# Minibinder replacements against an ArsR family regulator

The target was an ArsR family transcriptional regulator from Acidobacteriaceae.

Target sequence: MSEANLPEIDRVVHEPARLAILTVLASCAQADFLFLERATGLTRGNLSVQLTRLEEAGFVTITKTIERKRTLTMVSLAARGRAALEEYWESMEQLRAMARTRPASSKKQSLPGKLHPARG

Starting binder: SEEERYYRELVEDVMKDGEKVFPPEEVENIRTVLLNAVPSSEITRFLEAIRRLYREGGISRELLFRLILSAYVMVLQ

This is the structural model for those sequences.
């Protein structure tokens, strides 16, 4: 008898817009607002709201400056954000593994080999 | 509707890329679940982001796999 082992899902991370932002930031040292807007496809207003949510969670660092009457916003992934994202991916893998152990209505062992991020 | 057709095409694009990172049976299952969902602007924009990040942004197959899996879980909830 195994105890239910449902992974906790970080609801700040598990949101379409925020996850897209975090993924972009994990891929680069920092990004400006325009780059994030283009990379994620988010509207300017939504991107601003989501960045505020991520900053409140301690997941990103936002630096704003004003040049030529325009706000320049630079964003980087904080250490806590990187850790939260890694933990989130582990939870997603646990959920996938649980789905693959469905009751024996299908015994197919169509394992495709490991294409997953188990590499450090 | 035109929105539903666009959503279907978007799912097809994403899952064509997903063939590179999921076994065929999982691809079919995920595609079916995504197509049966009532499309929301949030999920639609997320699928657009996945497509853009992979095809234009050059994210790894590992990240593509992770993002598609997340979309699948989001729709199931």
């Amino acid at each position: 008898m195994s105890e239910a082992n449902l992974p906790e899902i970080d609801r700040v991370v598990h949101e379409p817009a925020r996850l897209a932002i975090l993924t972009v930031l994990a891929s680069c040292a920092q990004a400006d607002f325009l780059f994030l807007e283009r990379a994620t496809g988010l509207t300017r207003g939504n991107l601003s709201v989501q960045l505020t949510r991520l900053e409140e969670a301690g997941f990103v660092t936002i630096t704003k400056t004003i040049e030529r009457k325009r706000t320049l916003t630079m964003v980087s992934l904080a250490a806590r954000g990187r850790a939260a994202l890694e933990e989130y991916w582990e939870s997603m893998e646990q959920l996938r593994a649980m789905a693959r152990t469905r009751p024996a209505s299908s015994k197919k062992q169509s394992l495709p080999g490991k294409l997953h991020p188990a590499r450090g | 509707s035109e929105e539903e057709r666009y959503y279907r095409e978007l799912v097809e694009d994403v899952m064509k890329d997903g063939e590179k990172v999921f076994p065929p049976e999982e691809v079919e299952n995920i595609r079916t679940v995504l197509l049966n969902a009532v499309p929301s602007s949030e999920i639609t924009r997320f699928l657009e982001a996945i497509r853009r990040l992979y095809r234009e942004g050059g994210i790894s197959r590992e990240l593509l796999f992770r993002l598609i899996l997340s979309a699948y879980v989001m729709v199931l909830q």

All structures and outcomes described here were computed rather than measured.

## Phe65Glu and Val73Met

With Phe65Glu and Val73Met, both in binder helix 4, predicted affinity was much higher. Phe65 had rested against the target's Glu93 and Arg96; glutamate formed a salt bridge with Arg96, despite the like charge of Glu93 nearby. Met73 kept valine's contacts with target Met92 and Leu95 but left His14. The pose shifted, bringing binder Phe22 onto Arg96. Charge pairing and flexible nonpolar packing may both have helped, and this mutant became the current lead.

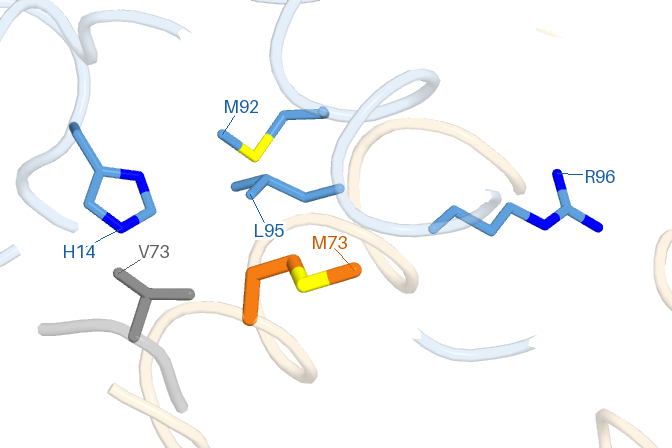
Val73Met near target His14, Met92, Leu95 and Arg96, with the old side chain gray, the new one orange and target residues blue. In every panel, a dashed line is a polar contact in that particular model; a bond that most other predictions lack is treated as absent in the text.

## Arg45Thr and Met74Arg

Arg45Thr in helix 3 and Met74Arg in helix 4 made predicted binding far weaker, with no reliable pose. Arg45 had only grazed the target, whereas Met74 lay against its His14, Glu15, Pro16 and Leu19. Introducing charge into that snug site was a plausible cause, though untested alone.

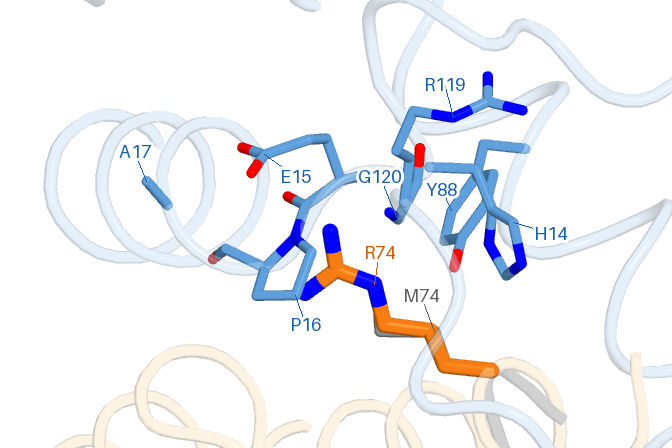
Met74Arg, overlaid on the earlier pose, near target His14, Glu15, Pro16 and Tyr88.

## Val33Ala and Leu67Gln

The modelled interface deteriorated sharply with Val33Ala in helix 2 and Leu67Gln in helix 4. Val33 had no consistent target contact, while Leu67 touched target Leu19 and Thr23. The mutant could not be placed confidently; a polar amide may have suited that patch poorly, or alanine may have loosened the binder's fold.

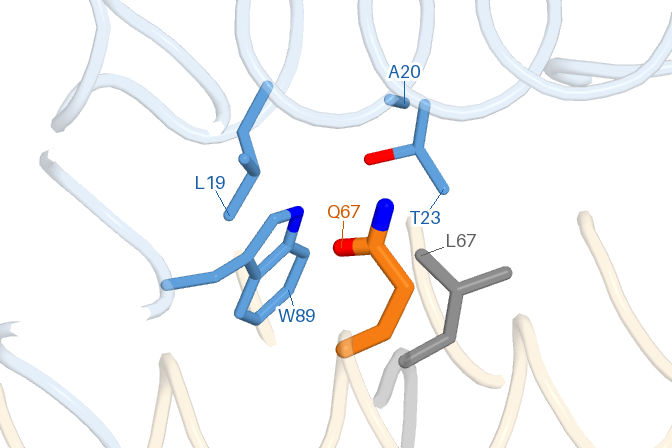
Leu67Gln beside target Leu19, Ala20, Thr23 and Trp89.

## Glu26Val and Arg45Lys

Predicted affinity was far lower for Glu26Val in helix 2 with Arg45Lys. Glu26 had formed salt bridges with target Arg96 and Arg100; valine merely leaned on Arg100, and Lys45 found no steady partner. The pose moved, separating binder Phe22 from Arg96 and binder Leu69 from Met92. Lost charge pairing was the likelier explanation.

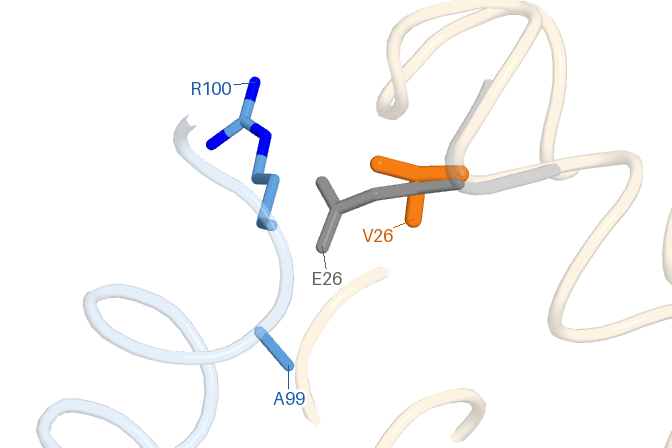
Glu26Val near target Ala99 and Arg100, with the old binder overlaid on the new pose.

## Glu26Met and Phe46Ile

Combining Glu26Met with Phe46Ile in helix 3 weakened predicted binding greatly and left the pose uncertain. The mutant gave up both the acid that paired with the target's arginines and the ring covering its Pro16, Leu19 and Ala20. Either loss could have been responsible.

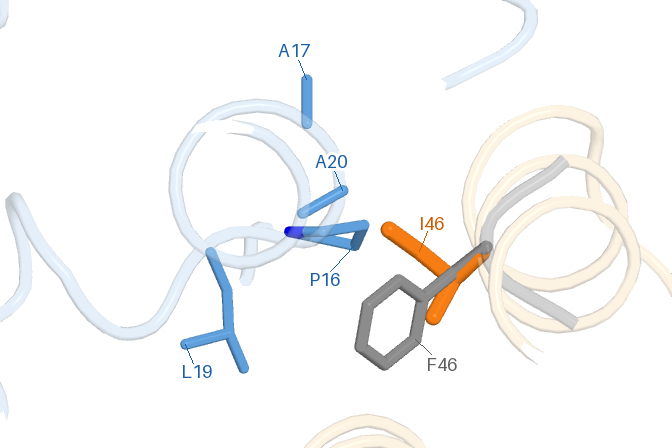
Phe46Ile, overlaid on the earlier pose, near target Pro16, Leu19 and Ala20.

## Pro39Phe and Met73Trp

Pro39Phe, in a binder loop, and Met73Trp gave a much poorer modelled interface. Neither residue at position 39 held a target contact. Tryptophan kept target Leu95 but exchanged Met92 for Pro7 and Ile9 as the pose shifted. The indole may have been too large, although removing proline could also have altered the loop.

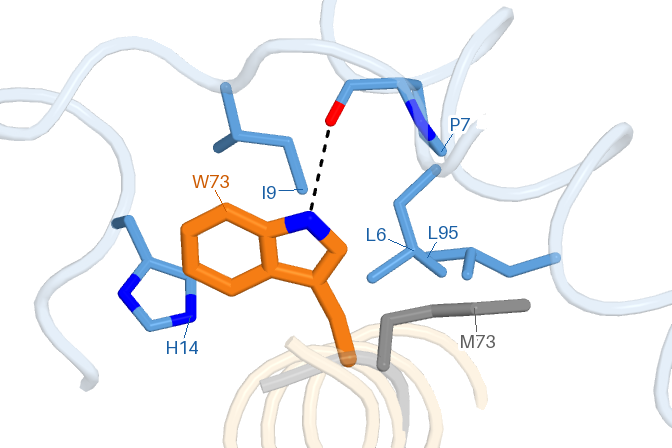
Met73Trp near target Pro7, Ile9 and Leu95, with the old binder overlaid on the new pose.

## Leu67Phe

Leu67Phe alone lowered predicted affinity substantially. The ring retained leucine's contacts with target Leu19 and Thr23 and added Ala20, so the contacts did not explain the loss. Together with the glutamine mutant, this suggested a site sensitive to shape as well as polarity.

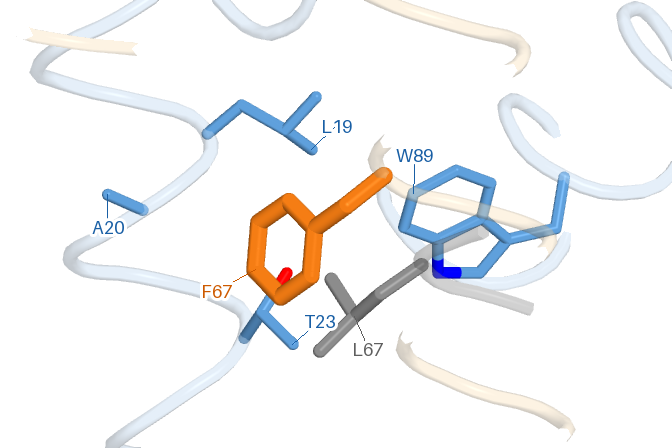
Leu67Phe beside target Leu19, Ala20, Thr23 and Trp89.

## Arg66Lys

Predicted binding was weaker with Arg66Lys in helix 4. Both side chains lay against target Trp89, and both are positively charged. Arginine's flat guanidinium may have fitted the indole better than lysine's amine did.

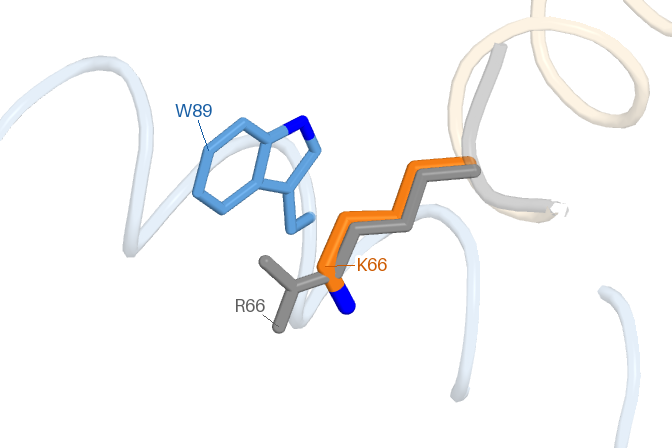
Arg66Lys beside target Trp89.

## Ala49Asn and Glu65Gln

Ala49Asn in helix 3, paired with Glu65Gln, made the modelled interface deteriorate severely. No dependable pose emerged. Asparagine put a polar group where alanine had touched target Thr40, and glutamine removed the charge that paired with Arg96; their effects could not be separated.

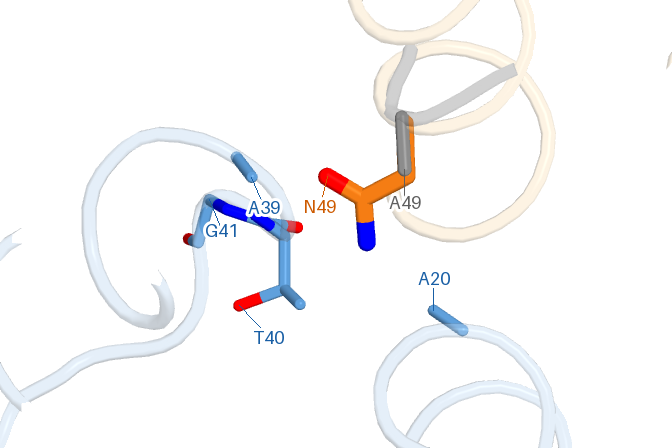
Ala49Asn, overlaid on the earlier pose, near target Ala20, Ala39 and Thr40.

## Arg66Phe

For Arg66Phe, predicted affinity was much lower, and the binder's placement was unresolved. An aromatic ring was no substitute for arginine against target Trp89. Since lysine also fell short, the site probably favored arginine's combination of reach, flatness and charge.

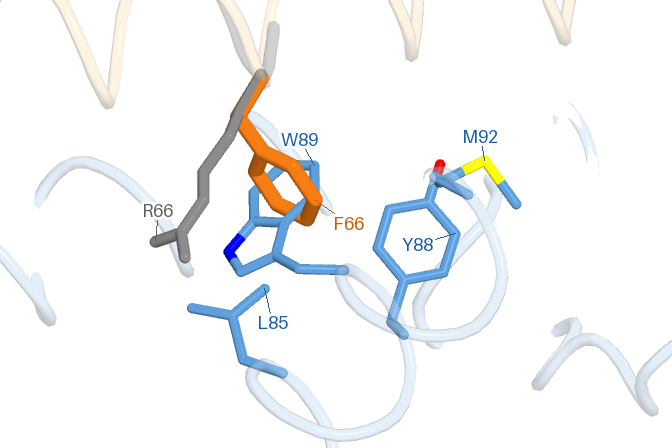
Arg66Phe, overlaid on the earlier pose, near target Tyr88, Trp89 and Met92.

## Leu63Met

Leu63Met in helix 4 strengthened predicted binding. Leucine had touched target Thr23; methionine kept that contact and also reached Trp89, probably because its unbranched chain extends farther. This mutant, which retained Glu65 and Met73, became the current lead.

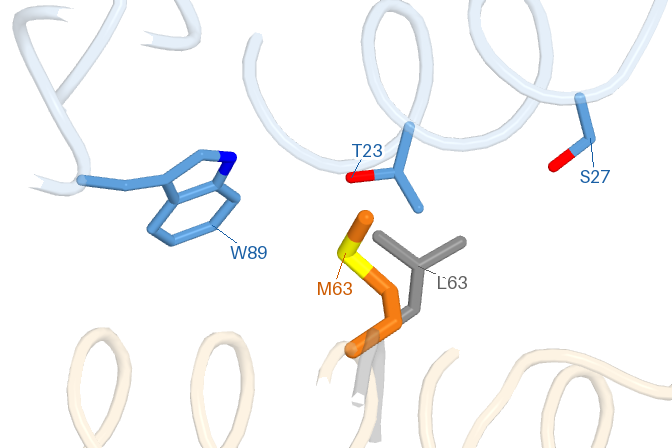
Leu63Met near target Thr23, Ser27 and Trp89.

## Arg45Ser and Ser70Asp

Predicted binding was far weaker with Arg45Ser and the helix 4 replacement Ser70Asp, and no pose was trustworthy. In the current lead, Arg45 hydrogen-bonded to the backbone of target Gly41, and Ser70 sat against Tyr88, hydrogen-bonding to it. Serine probably lacked arginine's reach, while aspartate may have forced a charge into a tight space.

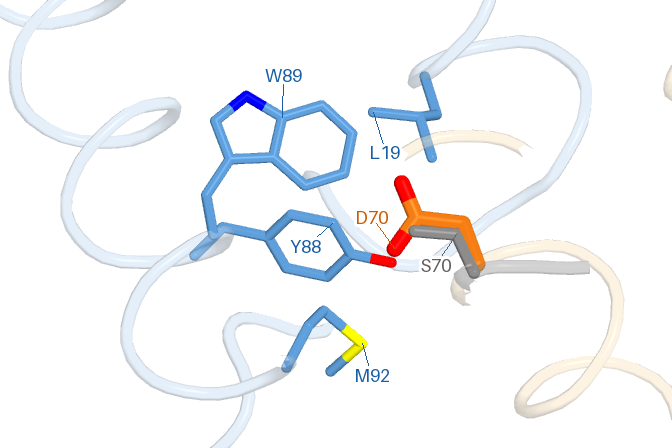
Ser70Asp, overlaid on the earlier pose, near target Leu19, Tyr88, Trp89 and Met92.

## Ala49Gln

The modelled interface deteriorated markedly with Ala49Gln. Where alanine had simply touched target Thr40, glutamine hydrogen-bonded to its backbone and reached Ala20. However, binder Phe46 lost Ala20 and binder Met74 lost Leu19. The new bond apparently did not repay the disturbed packing.

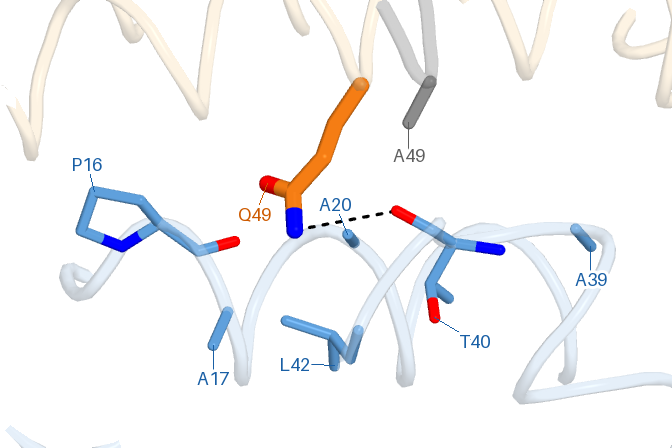
Ala49Gln near target Pro16, Ala20, Ala39 and Thr40.

## Ala49Phe and Leu53Met

Ala49Phe and Leu53Met, both in helix 3, gave higher predicted affinity. Phe49 spread beyond target Thr40 onto Ala20, Thr23, Val24 and Ala39. Met53 gave up leucine's contact with Val24 and only brushed Ala39, and binder Leu67 left Thr23. The ring seemed to fill a largely nonpolar hollow that had not suited amides, although methionine may have made room for it. Both replacements entered the current lead.

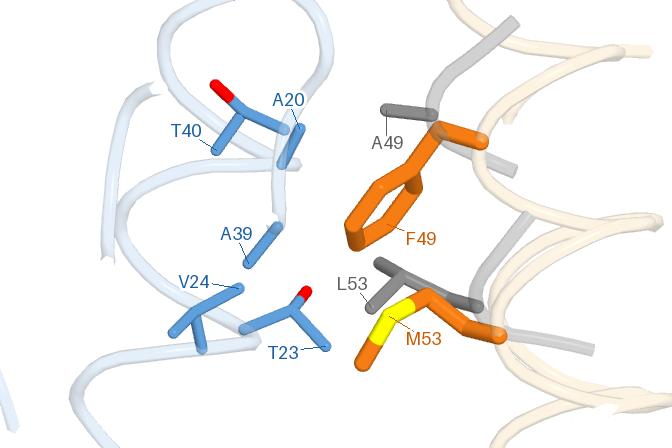
Ala49Phe and Leu53Met near target Ala20, Thr23, Val24, Ala39 and Thr40.

## Glu4Tyr and Phe46Val

Glu4Tyr in helix 1 and Phe46Val reduced predicted affinity. Tyrosine lost Glu4's salt bridge with target Arg119 and found no lasting contact. Valine kept Pro16 but no longer reached Leu19 or Ala20, and the pose shifted. As with isoleucine, a smaller residue at position 46 may have covered too little surface, but neither was tested alone.

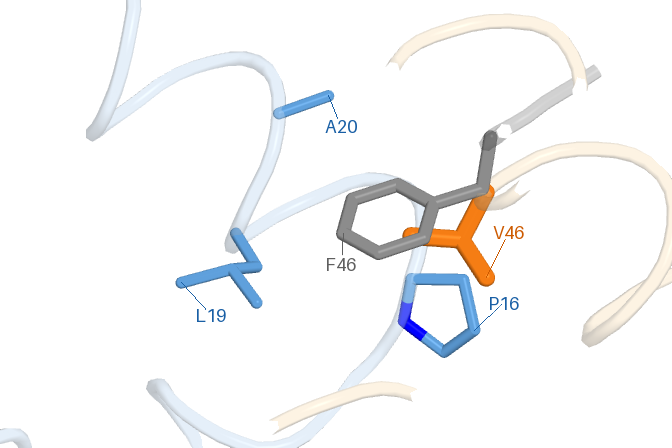
Phe46Val near target Pro16, Leu19 and Ala20.

## Pro23Ser and Met73Phe

Predicted binding was essentially unchanged by Pro23Ser, in a binder loop, with Met73Phe. Serine lost proline's glancing contact with target Arg96. Phe73 kept Leu95 and traded Met92 for Arg96 and Leu111, suggesting room for a ring smaller than tryptophan's. Neither replacement was carried forward.

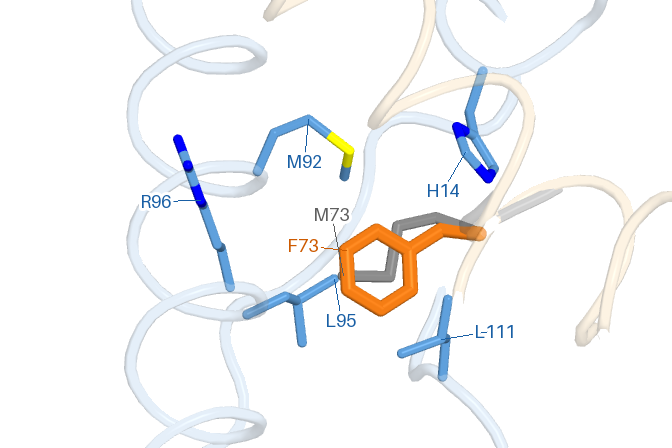
Met73Phe near target Met92, Leu95, Arg96 and Leu111.

## The final design and the target's preferences

The best design carried Ala49Phe, Leu53Met, Leu63Met, Phe65Glu and Val73Met. Its interface was modelled with confidence, and its predicted binding was far stronger than that of the starting binder.

Final binder: SEEERYYRELVEDVMKDGEKVFPPEEVENIRTVLLNAVPSSEITRFLEFIRRMYREGGISREMLERLILSAYMMVLQ

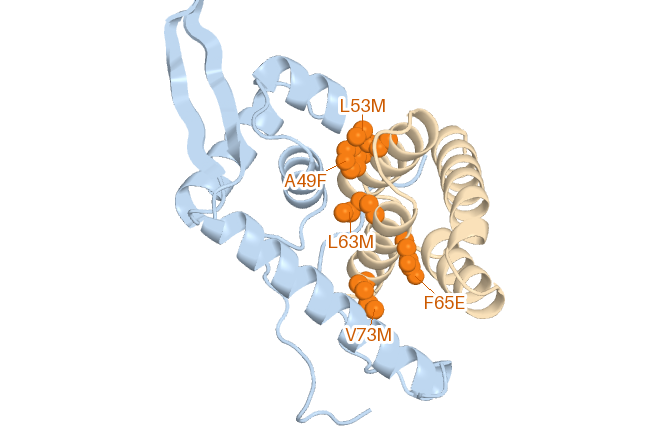
The whole final complex, with the target pale blue, the binder pale orange and side chains that differ from the start as orange spheres.

The predictions favored nonpolar coverage of the target from Pro16 to Val24, using the binder's Phe46, Phe49, Leu67 and Met74. Along binder helix 4, they favored Met63 and Arg66 against target Trp89, a small hydrogen-bonding Ser70 at Tyr88, and Leu69 and Met73 over Met92 and neighboring residues; phenylalanine appeared tolerable at 73. Acids at binder positions 26 and 65 complemented target Arg96, and Glu4 paired with Arg119.

The clearest things to avoid, each tested alone, were glutamine at 49, phenylalanine at 67, and lysine or phenylalanine at 66. Paired replacements also argued, less directly, against removing those acids or Arg45, shrinking Phe46, making 67 polar, charging 70 or 74, and placing tryptophan at 73.